An arginine on a strand of the target gathers hydrogen bonds from the end of the binder's first helix and the loop that follows. Beside it, a tryptophan, a valine and several glycines offer a surface for nonpolar side chains. The target is an HTH araC/xylS-type domain-containing protein from Hyphomicrobiales, and its partner is a 68-residue minibinder.

Target sequence: MSDKTVPPNDREPTSVERRRWPRMSQDPLGEDEVEKAVLTSLRFGTEILPPIQQFAAWREHMAILMDSRLPNNVNPEDGFVVQQAVWNLGGMLLLQQTVPAFSYERSPDAVRFSPIDHWQITVLRAGRTWTGVNGRVAQNEPGMIEIRSLGHPFSGRALATESISLIVPVDLFADRGSLPAASNNVVLGGHRAKLLIDLMSSVEANLDRFTQDDLPRIKDRLRKMVFDAVTPLVDRDDGNDQISQIGLMTRARRFISSNLASPDLTPDALARELATSRTRLYELFETSGGVANYIRRRRLSAAHAMLADPSDTRKVAEVGLAIGFDSAANFSRAFTQQFGYSPSNIRKQSSEDYMYPDRQTGKKPKVTFESLLQTLGLF

Starting binder: SQFDIPAIFRIFALFDEDTSGDLTEDEFKKAKKWLVIYVHSKSPNPEKYTDEVMEKLAKEYAEEYKNS

This is the structural model for those sequences.
């Protein structure tokens, strides 16, 4: 509990004491860790806000993924105390959350206009959720794993929960094919699920001890374990058809990601690279409104990350050009259409003049939960 | 029945916001809409599940859910 803050009682020394020792000089534990940067988290919490503002803050924070609603019998004045930590594992995110009961929806329009199509794997430590897709409802509970595609619409509700989630870009599985389409909106138990739960728990317990050099191995183990957990779904007839389509989709997204800034990246160039037709390519990206629209949205997400990065001092027009737009005006219009605000507003936010005085560090980071989701899978 | 009862109960549970087993009128209407989608996906002859049939079926399953 974070209330272990009173110095004279010393009931807390474990966590706080660990944070005070220099990783570089007290490194001995894992001697190699002190030579390298230890992972940090992006944290969000509502407890410091007046109770009436807490749910609105949560809703805004999560708006990139979903619309959130309070249960019918709960008033905003009751408060909505949330804790979230987001850990970037280098091409995969790990989320720790404690959230009161609420309902959520990711609409077809949100999916169509959002560049977010990652897989989310969720383990509950406490609580229960019900998430529905197309008339099928998956119920998650402790001891199980839930697998959900953020690239497809869903709606659901949760009791008060404590959870760990992995957010995994679709192309992370390209060397093994893709996750089966039958993996969406399922809850799995059994020994493979238990192994993945144990691995996720072990990773969580050591997050504050990892360094950048640890990440490739951790990510590879998590990736393999996720794939192994869904292996029983591969042999279903729907999965076989979807595996072929997912394989082509994965190669398409990998090519797009690798050539994102190239002005020569066009639907025709992609079709030639994949040895497929433009019609087939449109079908693959139909939920995105077509591959051209997908490319545009991915470019805008990359630009958003550049503009939010405090170390990136390029002007707005330079960022637009760097990511493949041929004019600043076209870039600004497309960006505003996708995000609801201009590229210049990102830069004003990083200037600390105004958004809100959230001063947990001496610096205002440009990295946000939204930007992490939008840039995940970009290299 | 020819349907997976646990799956049907999860549909009602999704909309039973206070987890009481009693759905309000609005919650029942939402659950019924989802039940129609589920039933049509599982039936080779979805046309026999008319609005009247589905209303009766939804009421019967809602009562079973309440008593579960």
């Amino acid at each position: 509990m974070s209330d272990k803050t009173v110095p004279p009682n010393d009931r807390e020394p474990t966590s706080v004491e660990r944070r005070r020792w220099p990783r570089m000089s007290q490194d001995p534990l894992g001697e190699d860790e002190v030579e390298k940067a230890v992972l940090t988290s992006l944290r969000f919490g509502t407890e410091i806000l007046p109770p009436i503002q807490q749910f609105a803050a949560w809703r805004e924070h999560m708006a990139i993924l979903m619309d959130s609603r309070l249960p019918n019998n709960v008033n905003p004045e009751d408060g909505f105390v949330v804790q979230q930590a987001v850990w970037n594992l280098g091409g995969m995110l790990l989320l720790q959350q404690t959230v009161p009961a609420f309902s959520y929806e990711r609409s077809p329009d949100a999916v169509r206009f959002s560049p977010i199509d990652h897989w989310q794997i969720t383990v509950l430590r406490a609580g229960r959720t019900w998430t529905g897709v197309n008339g099928r409802v998956a119920q998650n509970e402790p001891g199980m794993i839930e697998i959900r595609s953020l690239g497809h619409p869903f709606s659901g509700r949760a009791l008060a929960t404590e959870s760990i989630s992995l957010i995994v870009p679709v192309d992370l599985f390209a060397d093994r094919g893709s996750l089966p389409a039958a993996s969406n909106n399922v809850v799995l138990g059994g020994h493979r699920a238990k192994l993945l739960i144990d691995l996720m728990s072990s990773v969580e317990a050591n997050l504050d001890r990892f360094t950048q050099d640890d990440l490739p191995r951790i990510k590879d183990r998590l990736r393999k374990m996720v794939f192994d957990a869904v292996t029983p779904l591969v042999d279903r007839d729907d999965g076989n058809d979807q595996i072929s389509q997912i394989g082509l989709m994965t190669r398409a997204r990998r090519f797009i990601s690798s050539n994102l800034a190239s002005p020569d990246l066009t639907p025709d160039a992609l079709a030639r690279e994949l040895a497929t037709s433009r019609t087939r390519l449109y079908e693959l990206f139909e939920t995105s409104g077509g591959v051209a629209n997908y490319i545009r949205r991915r470019r805008l997400s990359a630009a958003h990350a550049m503009l939010a990065d405090p170390s990136d001092t390029r002007k707005v027009a330079e960022v637009g050009l760097a990511i493949g737009f041929d004019s600043a005006a076209n870039f600004s219009r497309a960006f505003t259409q996708q995000f609801g605000y201009s590229p210049s507003n990102i830069r004003k936010q990083s200037s600390e003049d105004y958004m809100y005085p959230d001063r947990q560090t001496g610096k205002k980071p440009k990295v946000t939960f939204e930007s992490l989701l939008q840039t995940l899978g970009l290299f | 029945s020819q349907f997976d009862i646990p799956a049907i109960f999860r549909i009602f549970a999704l909309f039973d916001e206070d987890t009481s087993g009693d759905l309000t009128e609005d919650e029942f209407k939402k659950a019924k809409k989802w039940l129609v989608i589920y039933v049509h996906s599982k039936s080779p002859n979805p046309e026999k599940y008319t609005d009247e049939v589905m209303e009766k079926l939804a009421k019967e399953y809602a009562e079973e859910y309440k008593n579960s």

Nothing here has been assayed; all structures and effects on binding are a model's predictions. Each design makes one mutation in the baseline, the best binder so far.

## Design 1: L14M

Binder L14, in helix 1, lies against target W130, V137 and G156, and its backbone hydrogen-bonds to that arginine, R157. For L14M, the predicted verdict on binding is favorable, and the variant becomes the baseline. Methionine keeps these contacts and also reaches target T131 and G132. Its longer, flexible chain probably settles into space that the glycine leaves open.

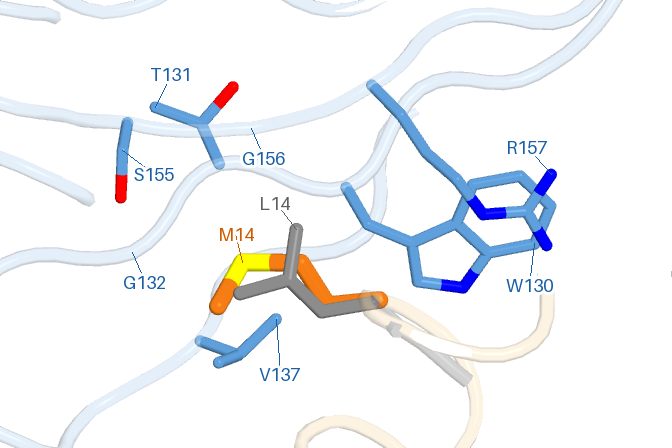
L14M, with the old side chain gray, the new one orange and target residues blue, including W130, T131, G132 and V137. Throughout, dashed lines are the polar contacts of just the one model drawn; some don't hold up in repeat predictions, and the text doesn't count them.

## Design 2: E17F

In this baseline, binder loop residue E17 forms a salt bridge with target R69 and hydrogen-bonds to N72 and R157. Taken alone, E17F is predicted to bind far less tightly, so glutamate stays. The ring rests against target S103 and R157 and the backbone bond to R157 survives, but the R69 and N72 links vanish, as does binder T19's bond to R157. The new packing seems a poor trade for this polar network.

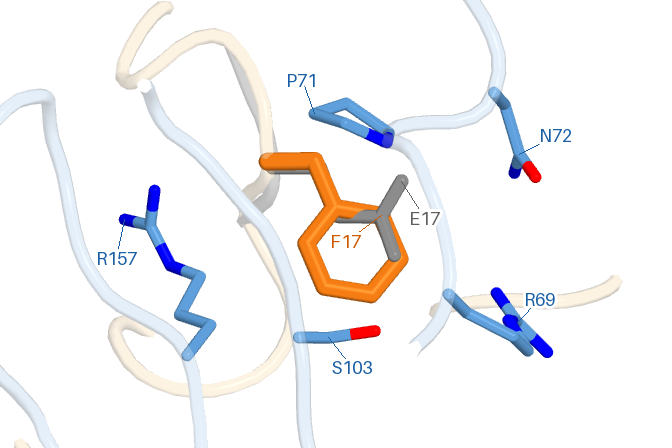
E17F beside target R69, N72, S103 and R157.

## Design 3: W34F

Binder W34, in helix 2, covers target G132, V133, G135 and V137. The W34F variant is expected to bind on par with the baseline and is not kept. Phenylalanine covers the same residues and adds target R136, suggesting that a smaller ring suffices.

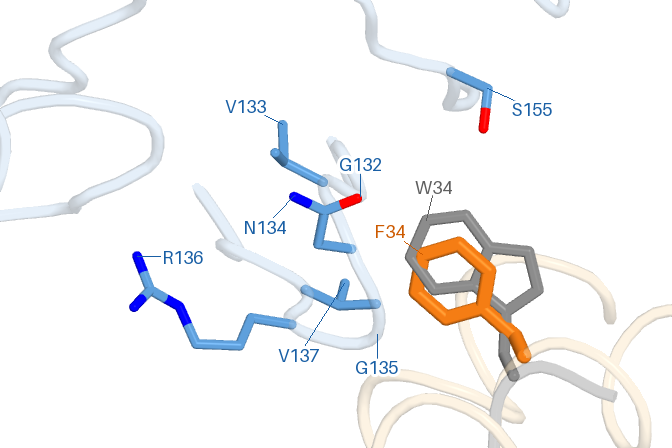
W34F with the target stretch from G132 to V137.

## Design 4: Y38F

Binder Y38, further along helix 2, only grazes target G135. Following Y38F, the binder is predicted to hold about as tightly as before, and tyrosine stays. The ring now sits against G135, but neither that contact nor the missing hydroxyl appears to matter much.

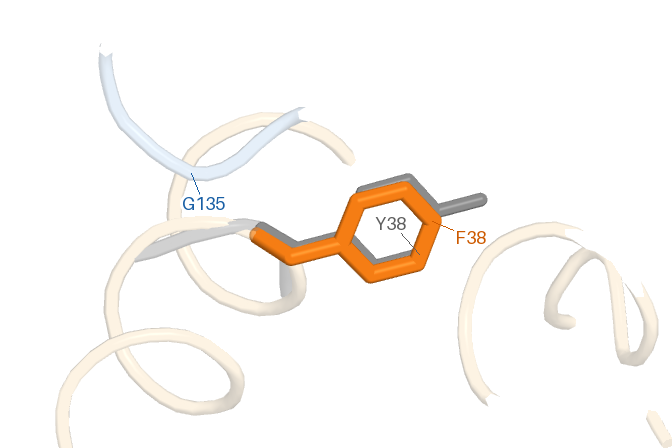
Y38F near target G135.

## Design 5: A13D

Binder A13, in helix 1, touches target W130 and bonds to R157 through its backbone. Looking at A13D, the computed verdict is unfavorable, and alanine remains. Aspartate keeps both contacts and adds a hydrogen bond to W130, while binder E17 loses its backbone bond to R157. Stripping water from a charge beside the tryptophan may cost more than the new bond returns.

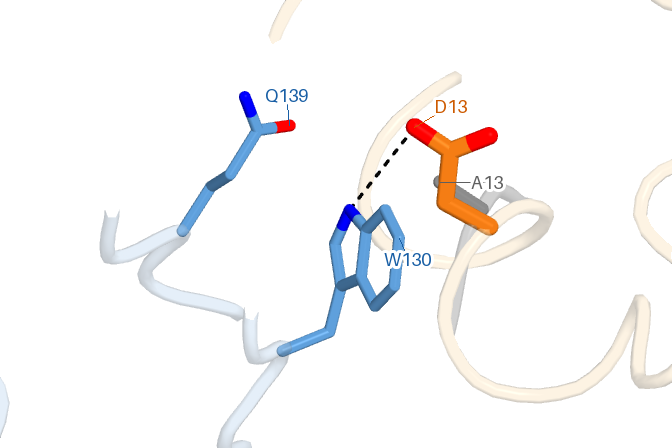
A13D with target W130 and Q139.

## Design 6: D16H

Binder D16, in the loop, meets target R157 through a backbone hydrogen bond. The D16H variant is modelled as binding on par with the baseline, which stands. That bond persists, and binder E17 gains contact with target P71. However, E17 loses a bond to target N72, and both E17 and binder T19 lose bonds to R157. Apparently neither these bonds nor the charge at position 16 is essential.

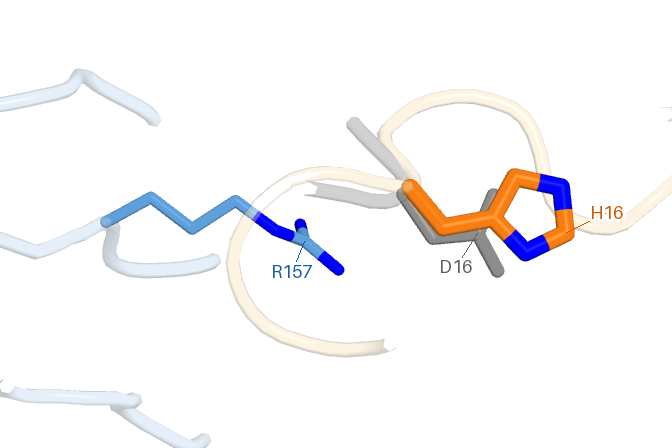
D16H next to target R157.

## Design 7: I11V

Binder I11, in helix 1, leans on target V137. After I11V, predicted binding is about as tight as before, and isoleucine is retained. Valine still reaches V137, so the carbon it lacks probably contributes little.

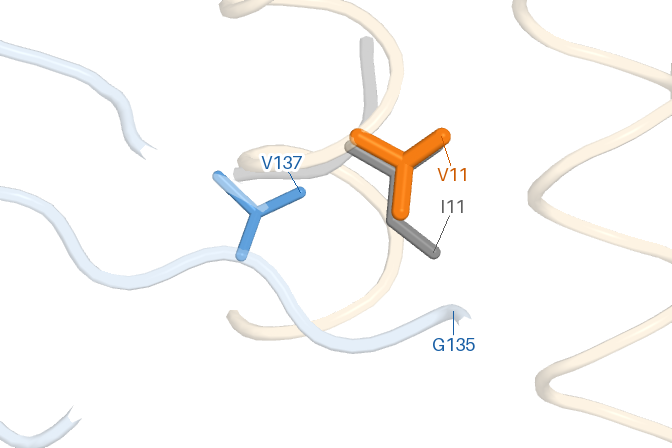
I11V with target G135 and V137.

## Design 8: M14A

Binder M14 spans target W130, T131, G132, V137 and G156, with its backbone bonded to R157. Following M14A, the binder is expected to bind far less tightly, so methionine stays. The model can no longer place the binder reliably. A methyl group is probably too short to cover a surface that leucine reaches and methionine fills more fully.

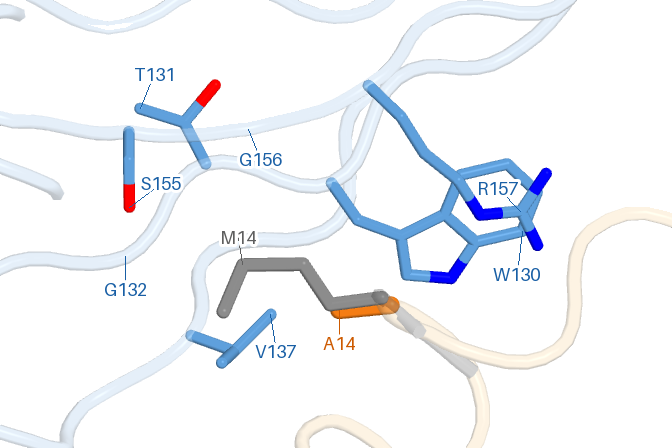
M14A amid target W130, T131, G132, V137 and G156.

## Design 9: A13T

Binder A13 sits against target W130 while its backbone holds R157. For A13T, the predicted verdict is strongly unfavorable, and the mutation is dropped. Threonine keeps both contacts, and binder R10 loses touch with target Q139, a change that hardly explains so large a penalty. Together with A13D, this suggests that position 13 has little room for anything larger or more polar than alanine.

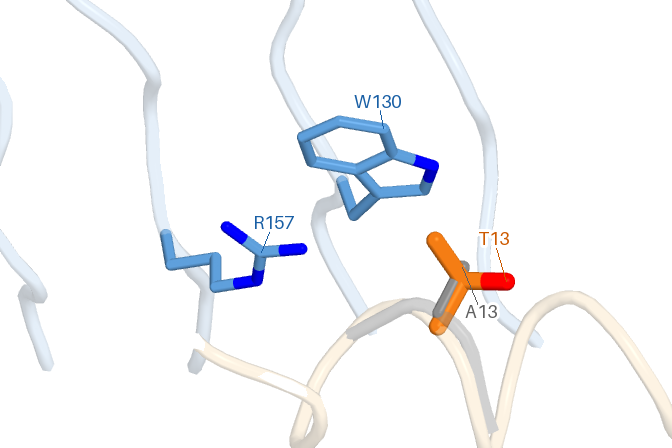
A13T beside target W130 and R157.

## Design 10: I11L

Binder I11 has target V137 as its partner. On its own, I11L is predicted to bind less tightly than the baseline and is set aside. Leucine also touches V137, so the contacts do not explain the loss. Isoleucine and the tolerated valine both branch at the beta carbon, next to the backbone, and that shape may fit better here.

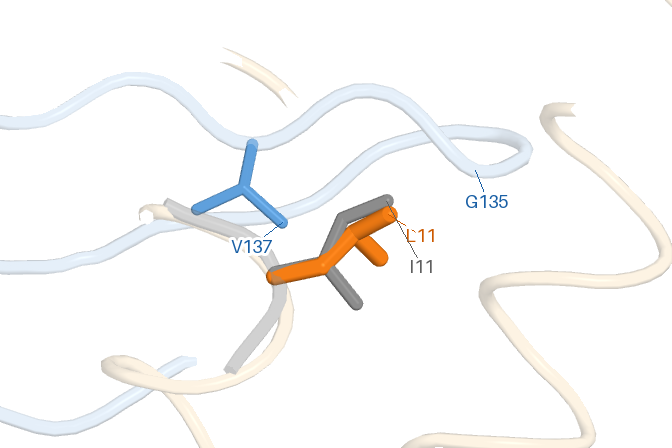
I11L with target G135 and V137.

## Design 11: W34M

The ring of binder W34 lies across target G132, V133, G135 and V137. The W34M variant is expected to match the baseline roughly, and tryptophan stays. Of these contacts, methionine keeps only G135. Binder M14 trades target T131 for S155, and binder E17 loses bonds to N72 and R157. As with W34F, the full bulk of tryptophan seems dispensable.

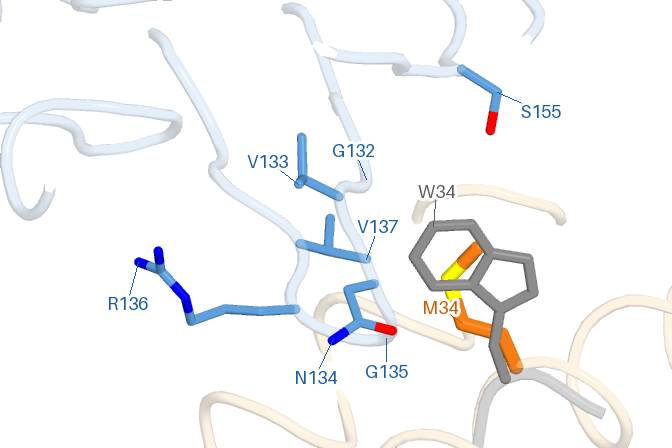
W34M with target G132 through V137 and S155.

## Design 12: R10F

Binder R10, in helix 1, hydrogen-bonds to the backbone of target V137 and lies along V137 and Q139. Following R10F, predicted binding is far weaker, and the baseline stands. No dependable arrangement of the complex emerges. Phenylalanine's side chain cannot donate a hydrogen bond, so an anchor to the target strand is probably lost.

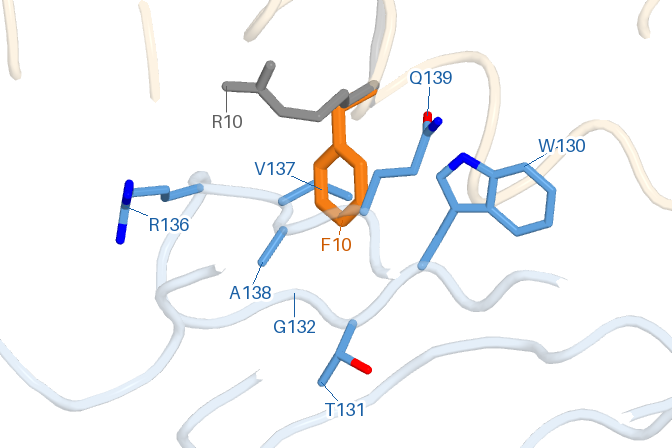
R10F, laid onto the earlier design's pose, near target W130, R136, V137 and Q139.

## Design 13: R10W

Here tryptophan replaces binder R10, with its bond to the target's V137 backbone and its contacts with V137 and Q139. Looking at R10W, the computed verdict is strongly unfavorable, and arginine stays. Again the binder's placement is uncertain. Tryptophan can donate a hydrogen bond, but both aromatic rings probably lack the flexible reach and charged tip that suit arginine to this spot.

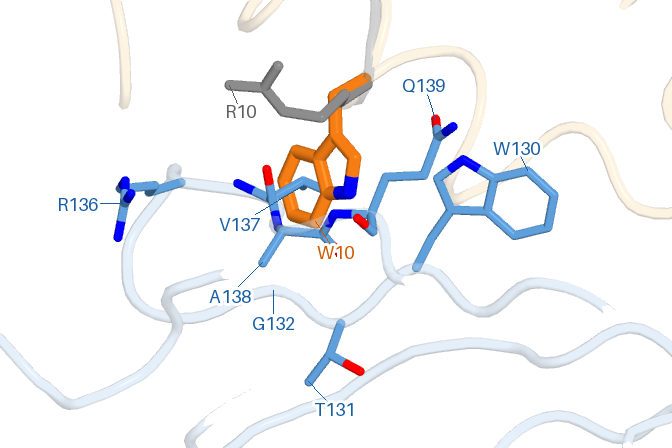
R10W, laid onto the earlier design's pose, near target W130, R136, V137 and Q139.

## Design 14: I37T

Binder I37, in helix 2, touches the target loop at N134 and G135. Taken alone, I37T is predicted to bind more tightly, and it joins L14M in the baseline. Threonine touches the same residues, while binder E17 loses a hydrogen bond to target N72, so the contacts do not account for the gain. A smaller, more polar side chain may be better suited to the asparagine and the loop's backbone.

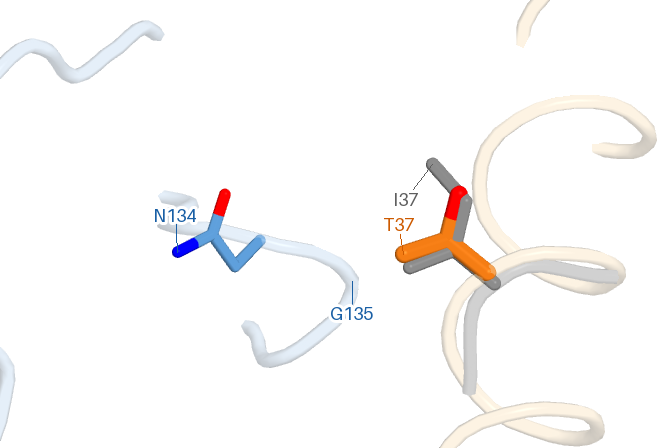
I37T beside target N134 and G135.

## Design 15: F15M

Binder F15, in helix 1, makes only glancing contact with target R157. The F15M variant is expected to bind on par with the new baseline and is not adopted. Methionine finds no lasting partner on the target. Binder Y38 gains contact with target G135 while binder W34 loses V137. Position 15 seems to contribute little directly.

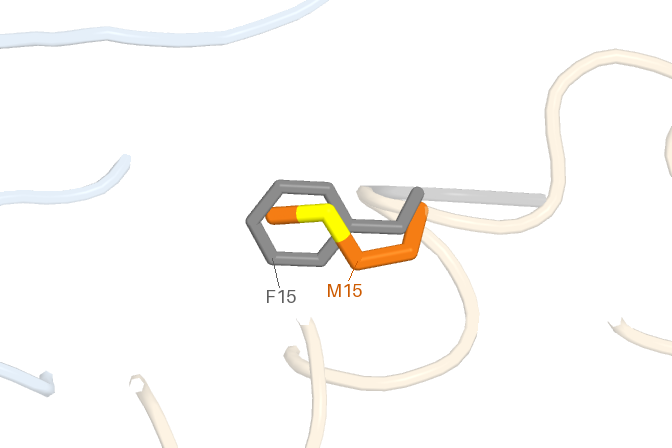
F15M, with no target residue close enough to be drawn.

## Design 16: D16I

Binder D16 engages target R157 through its backbone alone. Following D16I, the binder is predicted to bind far less tightly, and aspartate is kept. The model yields no trustworthy complex from which to read contacts. Since histidine is tolerated, lost charge is an unlikely cause; a nonpolar, beta-branched residue may instead disfavor the loop shape that faces R157.

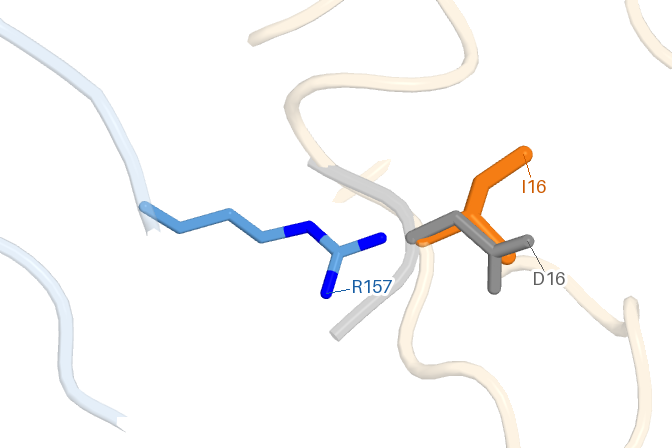
D16I, laid onto the earlier design's pose, next to target R157.

## What this target wants

The best design is L14M+I37T. It is predicted to bind far better than the starting binder, and its interface is modelled with confidence.

Final binder: SQFDIPAIFRIFAMFDEDTSGDLTEDEFKKAKKWLVTYVHSKSPNPEKYTDEVMEKLAKEYAEEYKNS

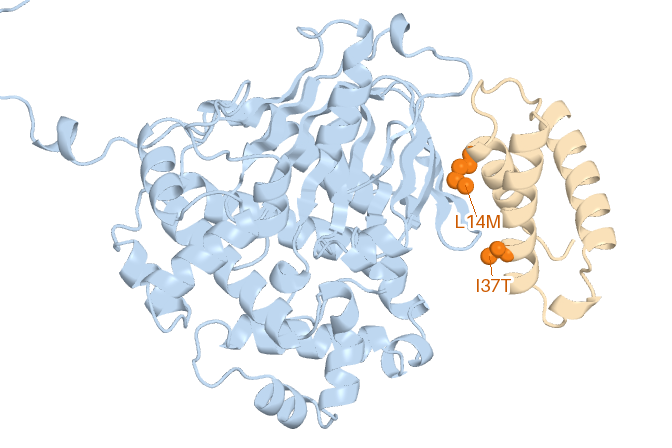
The final complex, with the target pale blue, the binder pale orange and the side chains changed by L14M+I37T as orange spheres.

The predictions favor an interface carried by the binder's first helix and the adjoining loop. In the helix, they favor arginine at 10 to bond with the backbone of target V137, isoleucine or valine at 11 against its side chain, and a small alanine at 13 beside target W130. Position 14 does best with methionine, long and flexible enough to reach target T131 and G132.

In the loop, they favor glutamate at 17, facing target R69 and N72, and aspartate or histidine at 16, with the backbone presented to target R157. Helix 2 is more forgiving: binder position 34 accepts tryptophan, phenylalanine or methionine, 38 accepts tyrosine or phenylalanine, and 37 prefers threonine to isoleucine.

The changes predicted to weaken binding, and so to be avoided, are aromatic rings at binder positions 10 and 17, leucine at 11, aspartate or threonine at 13, alanine at 14 and isoleucine at 16.